Biochemist: What surface of signal peptidase I from Mycobacteriaceae does this 65-residue minibinder cover?

The target sequence is: MSYDIEFWRTEPAEGLNDPNIYRPFKTSSTLSQKVVDFMEEPDVLALAEGYEISDATTGIQLRYTRDAVVIHISYGHKDDPDSVIQTAYAIAKIVEHETGLTGYDPQIEERTGATQRAVEAYRYGIEMTQQVATNS

The starting binder is: MARRRRRRRAAEARRRRLFWIFIRRLVRILRRMGYEVLVKPAPDGSVMLIYRDPSGDVHVRKLTP

Here is the predicted structure of the unmutated complex.
Amino acid sequence: MSYDIEFWRTEPAEGLNDPNIYRPFKTSSTLSQKVVDFMEEPDVLALAEGYEISDATTGIQLRYTRDAVVIHISYGHKDDPDSVIQTAYAIAKIVEHETGLTGYDPQIEERTGATQRAVEAYRYGIEMTQQVATNS
Amino acid sequence: MARRRRRRRAAEARRRRLFWIFIRRLVRILRRMGYEVLVKPAPDGSVMLIYRDPSGDVHVRKLTP
């Protein structure tokens, strides 16, 4: 389980029968380049239908296909939670700008941007992940 | 004194909300992965999470806010 940032369409698609969740976004090559530049030296993995761009330093991973974008944040990293969330929300801003999608944070049930509440939720997720883990 | 009590109650309420959001998300993820999941709340606010993976192994976790 990870701290996830989701991306949603903010406006109705042209025609009610056009499910936006299946429409490819137009700027995927620009998106990857801007995120790679922001992370500096990320690991880039080609998927069958997209890419994973991972920053081992922060535990932040951007995963995208033609149809969907998600940011995953590891609970297992020991980096400063404030810094990790600020970095992830900055990447979310890049995604919003390049795709026109809206970032959503399901851990606090709000749009991305509520940094203080997200930091609190991330710290809480670290605690809870330790409770879920089995150590024998 | 009153201000300090209000801050403590607000922090406790936020923690309880974060707890239930975490539980709902964990259960949803487990079910999407094919687990059978049972959630048993206790009077003390803790939750017993019982889940069975597709191979048949059963996991039991007590989670506290």
């Amino acid at each position: 389980m990870s701290y996830d940032i989701e991306f949603w369409r903010t406006e109705p698609a042209e025609g009610l029968n056009d499910p936006n969740i299946y429409r490819p976004f137009k700027t995927s090559s620009t998106l990857s380049q801007k995120v790679v530049d922001f992370m500096e030296e990320p690991d880039v993995l080609a998927l069958a239908e997209g890419y994973e761009i991972s920053d081992a330093t922060t535990g932040i991973q951007l995963r995208y296909t033609r149809d969907a974008v998600v940011i995953h944040i590891s609970y297992g990293h020991k980096d400063d939670p404030d810094s990790v969330i600020q970095t992830a929300y900055a990447i979310a801003k890049i995604v919003e700008h390049e795709t026109g999608l809206t970032g959503y944070d399901p851990q606090i049930e709000e749009r991305t941007g509520a940094t203080q509440r997200a930091v609190e939720a991330y710290r809480y997720g670290i605690e809870m992940t330790q409770q879920v883990a089995t150590n024998s | 004194m009153a201000r300090r009590r209000r801050r403590r109650r607000a922090a406790e309420a936020r923690r309880r909300r974060l707890f239930w959001i975490f539980i709902r998300r964990l259960v949803r993820i487990l079910r999407r992965m094919g687990y059978e999941v049972l959630v048993k709340p206790a009077p003390d606010g803790s939750v017993m999470l019982i889940y069975r993976d597709p191979s048949g192994d059963v996991h039991v976790r007590k989670l506290t806010p």

Structural biologist: It covers a helix near the end of the target chain, the neighbouring loops and strands, and the N-terminus. The structures and outcomes here are all computed predictions, with no binding measurements behind them.

The binder's first helix lays Leu18, Phe19 and Phe22 against a largely nonpolar patch that includes the target's Ala121, Tyr124 and Met128. Around it, binder arginines pair with the target's Asp4, Glu109, Glu120 and Glu127. The binder's third strand meets target Gln131 and Val132.

Biochemist: Call the best design so far the template. What does the first trial, Ile29→Phe in the binder's helix, do?

Structural biologist: The predicted effect is positive, and Phe29 enters the template. Both side chains rest against target Met1, and a broad ring may cover that flexible methionine better. Elsewhere, binder Phe22 loses target Val132, while binder Arg17 gives up a hydrogen bond to the target's Ile108 backbone and approaches the like-charged Arg117. The contacts alone therefore don't explain the gain.

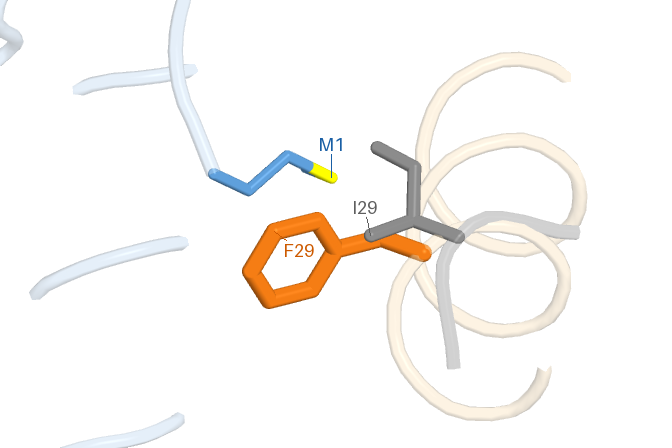
Ile29→Phe beside target Met1, with the old side chain gray, the new one orange and the target blue. Dashes in these pictures mark polar contacts in a single prediction; only those that persist from model to model count as bonds in the text.

Biochemist: What about Arg15→Asn/Arg17→Ala, earlier in that helix?

Structural biologist: It ranks far worse than the template. Arg15 lies against target Tyr124 and forms a salt bridge with Glu127, and Arg17 pairs with target Glu109. The variant cannot be placed reliably. Short, neutral side chains presumably forfeit those attractions, though either swap could be responsible.

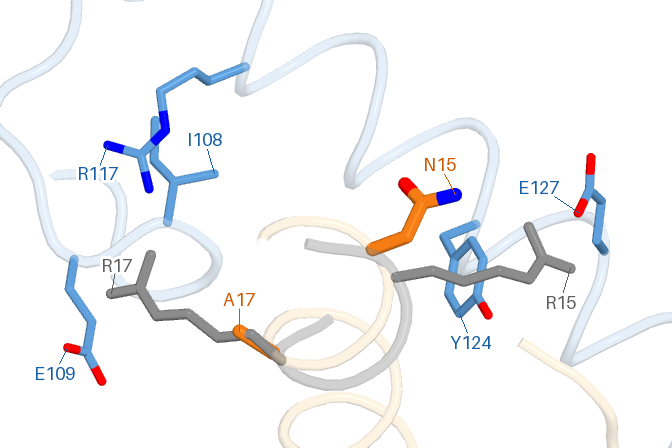
Arg15→Asn/Arg17→Ala with target Glu109, Arg117, Tyr124 and Glu127.

Biochemist: And Phe19→Ala, also in the helix?

Structural biologist: That is expected to be a much weaker binder. The ring spans target Tyr124 and Met128, whereas alanine reaches only Tyr124. Binder Phe22 picks up target Tyr75 and Tyr124, and binder Leu63 loses target Gln131. A methyl group probably leaves too much of the nonpolar patch uncovered.

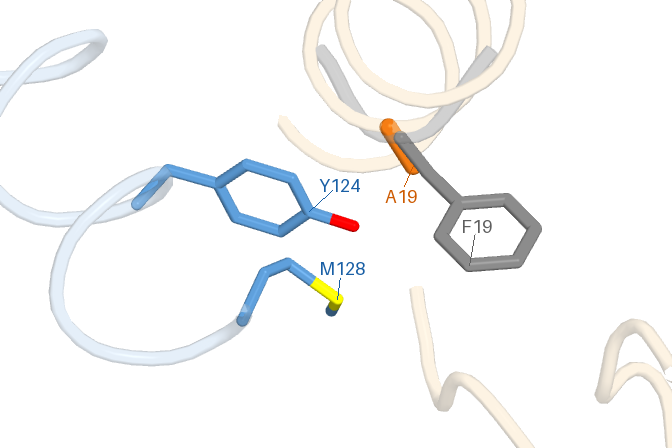
Phe19→Ala with target Tyr124 and Met128.

Biochemist: How does Arg17→Ile fare?

Structural biologist: The predicted effect is strongly negative, and no dependable binding arrangement emerges. Isoleucine would remove any repulsion from target Arg117, but it cannot form the salt bridge to target Glu109. I infer that the long, charged side chain gives more than it costs.

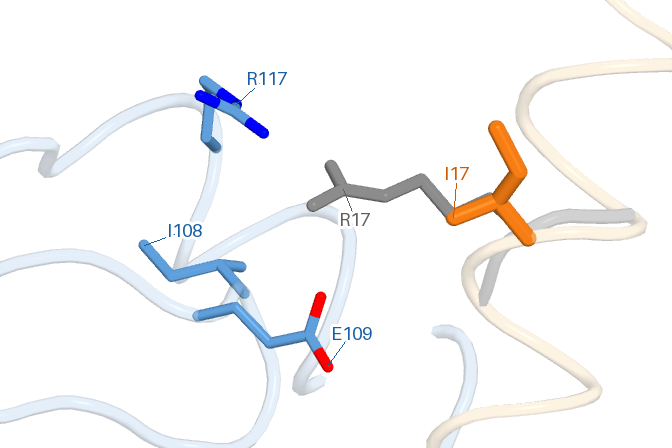
Arg17→Ile laid onto the earlier design's pose, with target Ile108, Glu109 and Arg117.

Biochemist: What happens with Arg17→Gln/Phe22→Val?

Structural biologist: This pair ranks far worse. In the template, Arg17 pairs with target Glu109, and Phe22 sits among target Met1, Gly125 and Met128. Glutamine lacks the charge and valine the reach, but the variant's position is too uncertain to say which contacts survive.

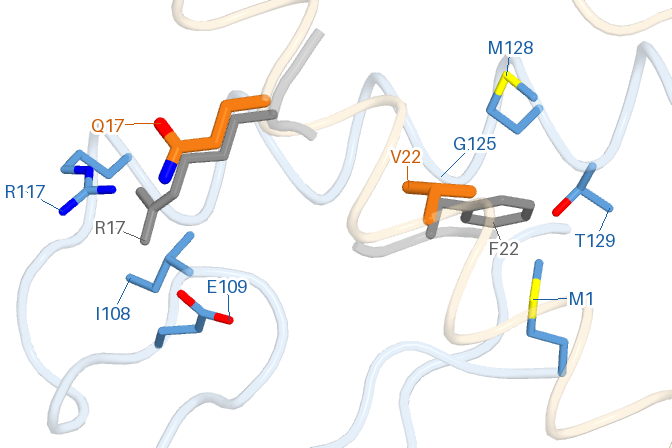
Arg17→Gln/Phe22→Val with target Met1, Glu109, Gly125 and Met128.

Biochemist: And the helix pair Ile21→Arg/Phe22→Val?

Structural biologist: A much weaker binder is expected, again without a trustworthy placement. Ile21 normally lies against target Gln107 and Glu109. Arginine might seem suited to a nearby glutamate, but its effect cannot be separated from the loss of the ring at position 22.

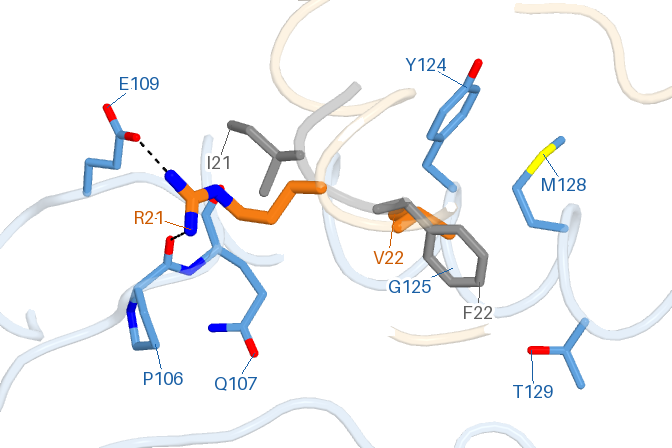
Ile21→Arg/Phe22→Val with target Gln107, Glu109, Gly125 and Met128.

Biochemist: What does Phe22→Val do alone?

Structural biologist: It too ranks far worse, and its position on the target is unresolved. Valine is probably too short to bridge the target's Met1 and Met128 as the ring does. This swap suffices for a large loss, so those paired trials say little about Gln17 or Arg21 in the binder.

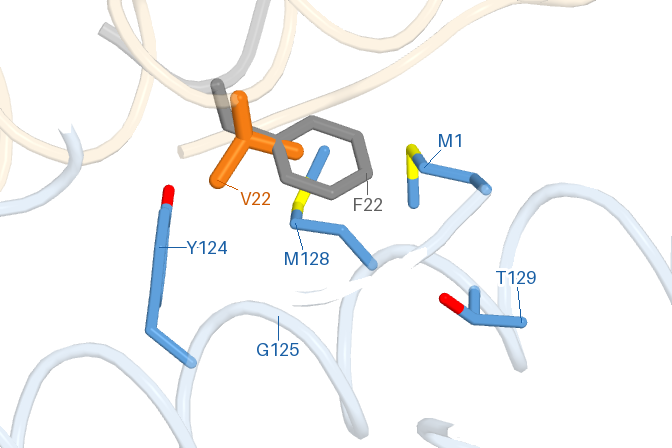
Phe22→Val with target Met1, Gly125 and Met128.

Biochemist: How about Arg14→Gln/Leu26→Asn, both in the helix?

Structural biologist: The predicted effect is sharply negative. Arg14 forms a salt bridge with target Glu120, and Leu26 touches target Met1; the new contacts cannot be read with confidence. Losing the charge, putting a polar amide beside methionine, or both could account for it.

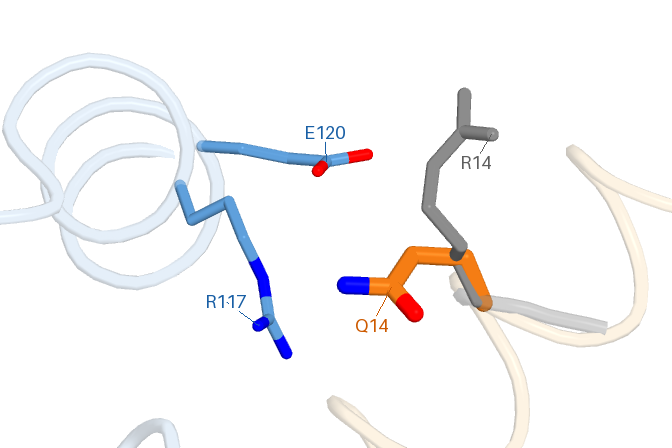
Arg14→Gln laid onto the earlier design's pose, with target Arg117 and Glu120.

Biochemist: What of Phe22→Met/Lys62→Asn, which also involves the third strand?

Structural biologist: It is expected to be a far weaker binder. Met22 keeps target Met1 and Met128 but not Gly125. Asn62 preserves lysine's backbone hydrogen bond to target Asn135, and binder Arg61 gains contact with target Val132. A flexible chain may fill the space less well than a ring, but these modest changes don't settle which swap matters.

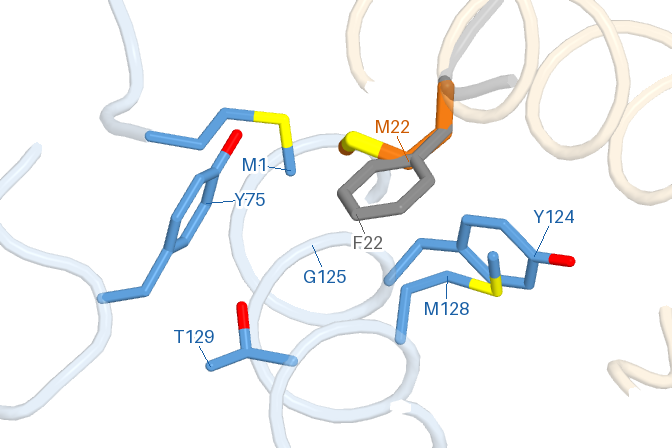
Phe22→Met with target Met1, Gly125 and Met128.

Biochemist: And Ile21→Ala?

Structural biologist: That ranks far worse. Isoleucine fits against target Gln107 and Glu109, while alanine only grazes Pro106 and Gln107. Binder Arg17 also loses its salt bridge to Glu109, although binder Arg25 adds packing against target Asp4. The bulk at position 21 may both fill a gap and steady the neighbouring charge pair.

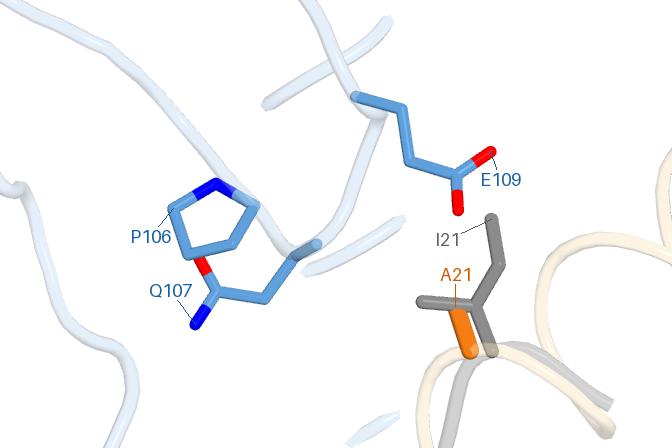
Ile21→Ala with target Pro106, Gln107 and Glu109.

Biochemist: What does Phe29→Leu give?

Structural biologist: The ranking is about the same, so the template keeps Phe29. Leucine still meets target Met1. Binder Arg17 moves away from target Arg117, and binder Arg25 loses its packing against target Gln107. A ring is apparently unnecessary here; the earlier gain over isoleucine may reflect shape or helix preference.

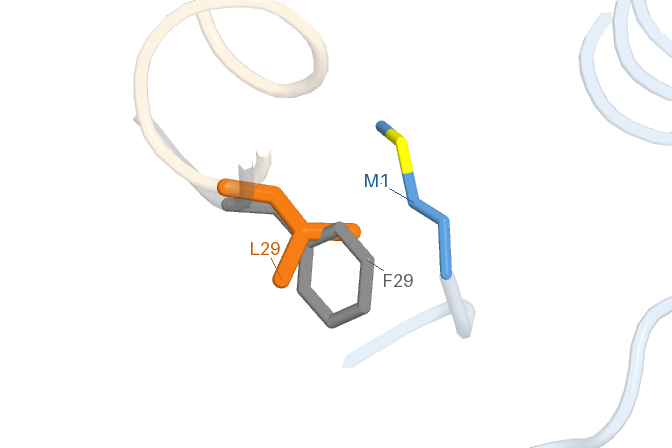
Phe29→Leu with target Met1.

Biochemist: How does Leu26→Phe/Phe29→Trp fare?

Structural biologist: It is expected to be a stronger binder, and both swaps join the template. Leu26 touches only target Met1, whereas Phe26 also reaches target Val132, plausibly joining these nonpolar surfaces. Trp29 stays on Met1, and binder Arg17 is no longer close to target Arg117. This trial alone cannot divide the credit.

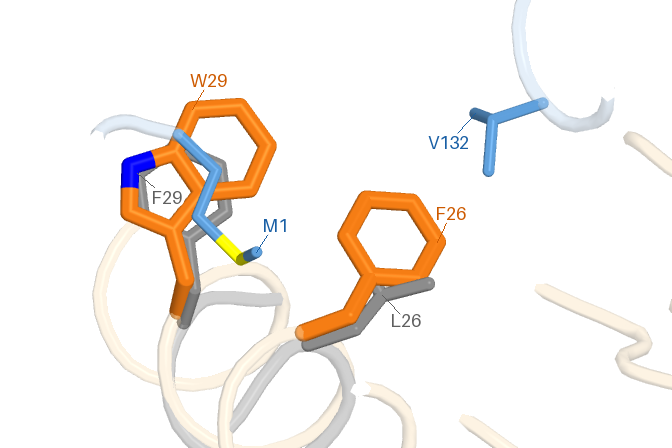
Leu26→Phe/Phe29→Trp with target Met1 and Val132.

Biochemist: And Trp29→Phe on that template?

Structural biologist: The predicted effect is neutral, and Trp29 stays. Either ring lies against target Met1. Since undoing this half of the pair costs little, Phe26 is the likelier source of the previous gain.

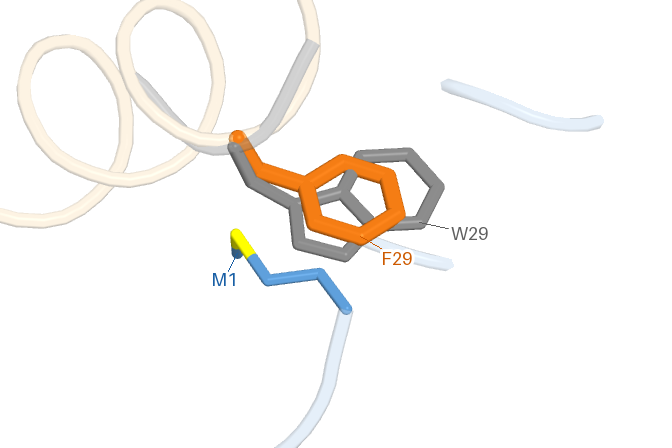
Trp29→Phe with target Met1.

Biochemist: What about Phe22→Trp?

Structural biologist: It ranks about level, leaving Phe22 in place. Phenylalanine now contacts target Met1, Gly125, Met128 and Val132, and tryptophan keeps all but Gly125. Binder Arg61 gains target Ser136, and binder Lys62 a backbone hydrogen bond to target Asn135. An aromatic ring across the methionines seems to matter more than touching the glycine.

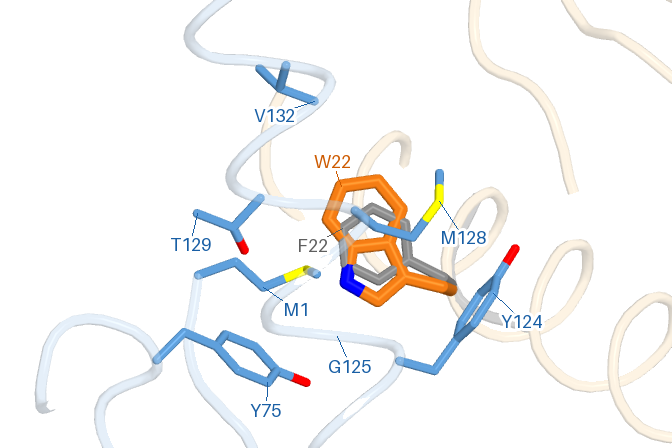
Phe22→Trp with target Met1, Gly125, Met128 and Val132.

Biochemist: In the third strand, what does Arg61→Gln do?

Structural biologist: Predicted binding is essentially unchanged, and the swap is not kept. Arginine touches target Val132 and hydrogen-bonds to the backbone there and at Thr134. Glutamine retains the Val132 interactions, loses Thr134 and meets target Asn135, to which binder Lys62 gains a backbone hydrogen bond. A neutral hydrogen-bond donor appears sufficient.

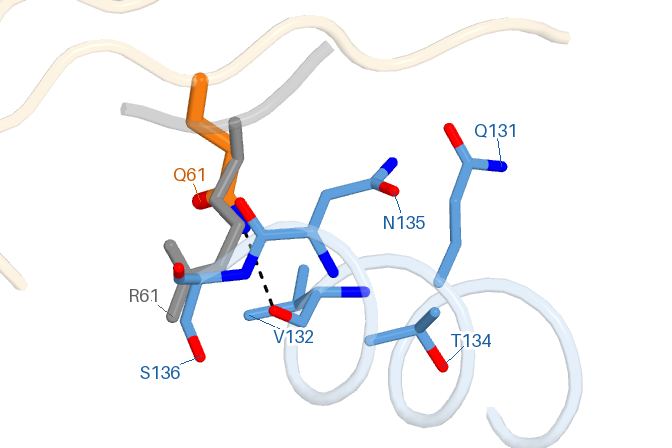
Arg61→Gln with target Val132, Thr134 and Asn135.

Biochemist: And Leu63→Phe in the same strand?

Structural biologist: The predicted effect is strongly negative. Leucine nestles among target Met128, Gln131 and Val132. Phenylalanine loses Gln131, and binder Arg61 loses its hydrogen bond to the Val132 backbone. The larger, flat ring may keep the strand from seating properly.

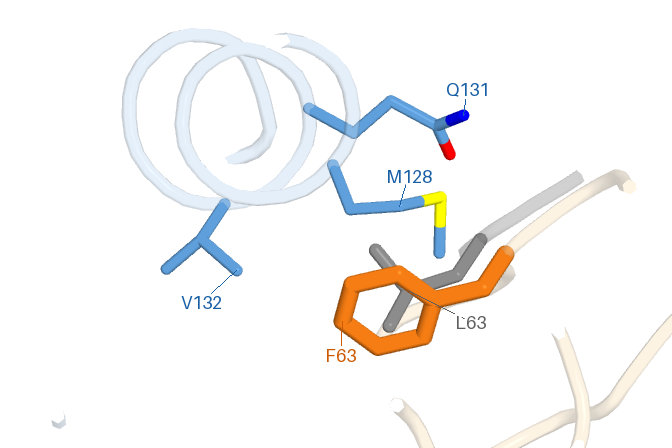
Leu63→Phe with target Met128, Gln131 and Val132.

Biochemist: What happens with Thr64→Arg in the adjoining loop?

Structural biologist: It ranks much like the template, which retains Thr64. Both residues make a backbone hydrogen bond to target Gln131, which probably explains why the side chain makes so little difference.

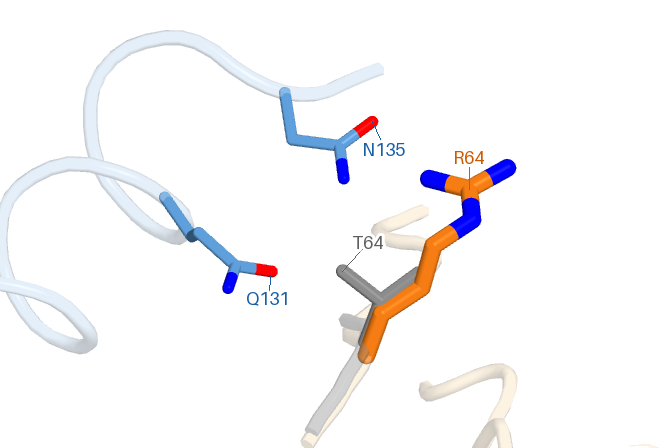
Thr64→Arg with target Gln131 and Asn135.

Biochemist: Back in the helix, how about Leu18→Thr?

Structural biologist: A far weaker binder is expected. Leucine covers target Glu120, Ala121 and Tyr124, while the variant has no convincing fit. Threonine is smaller, more polar and less suited to a helix, and any of these could contribute.

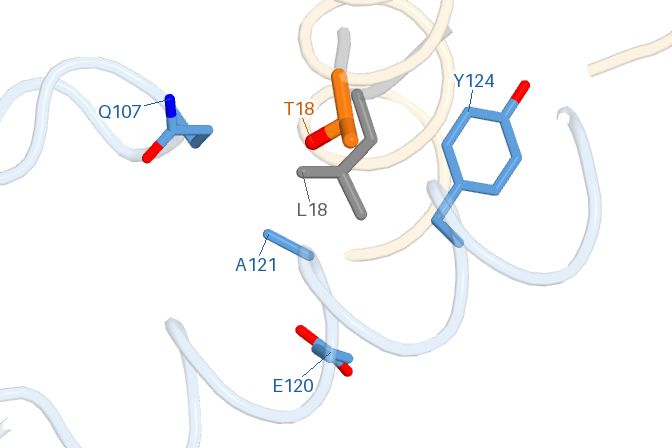
Leu18→Thr with target Glu120, Ala121 and Tyr124.

Biochemist: And Ile21→Met/Leu63→His?

Structural biologist: That ranks far worse, with no reliable view of the new contacts. Ile21 rests on target Gln107 and Glu109, and Leu63 on target Met128, Gln131 and Val132. Methionine adds flexibility and histidine a polar ring, so either could spoil a close fit.

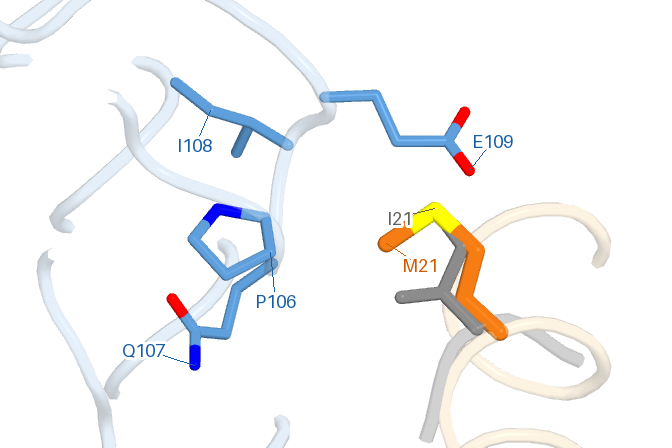
Ile21→Met laid onto the earlier design's pose, with target Pro106, Gln107, Ile108 and Glu109.

Biochemist: Which design comes out best overall?

Structural biologist: The one carrying Leu26→Phe/Ile29→Trp relative to the start. It ranks better than the starting binder, and its interface is predicted with confidence.

Its sequence is: MARRRRRRRAAEARRRRLFWIFIRRFVRWLRRMGYEVLVKPAPDGSVMLIYRDPSGDVHVRKLTP

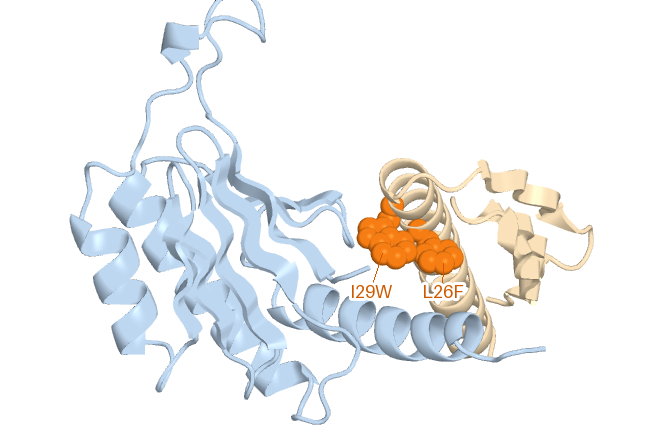
The final complex, with the target pale blue, the binder pale orange and the side chains that differ from the start as orange spheres.

Biochemist: So what does this target want from a binder?

Structural biologist: The predictions favor a substantial hydrophobic face on the binder's helix: Leu18 and Phe19 over target Tyr124, Ile21 against target Gln107 and Glu109, and phenylalanine or tryptophan at 22 across target Met1 and Met128. Phe26 appears to extend that face to target Val132. Binder position 29 accommodates phenylalanine, tryptophan or, in the earlier template, leucine.

At the rim, they favor binder Arg17 facing target Glu109; support for binder Arg14 and Arg15 is less direct, since they change only in pairs. On the binder's strand, leucine suits position 63, while 61 accepts arginine or glutamine, and the loop's 64 threonine or arginine. They argue against shrinking binder positions 18, 19, 21 or 22, replacing Arg17 with a nonpolar residue, or putting a bulky ring at 63.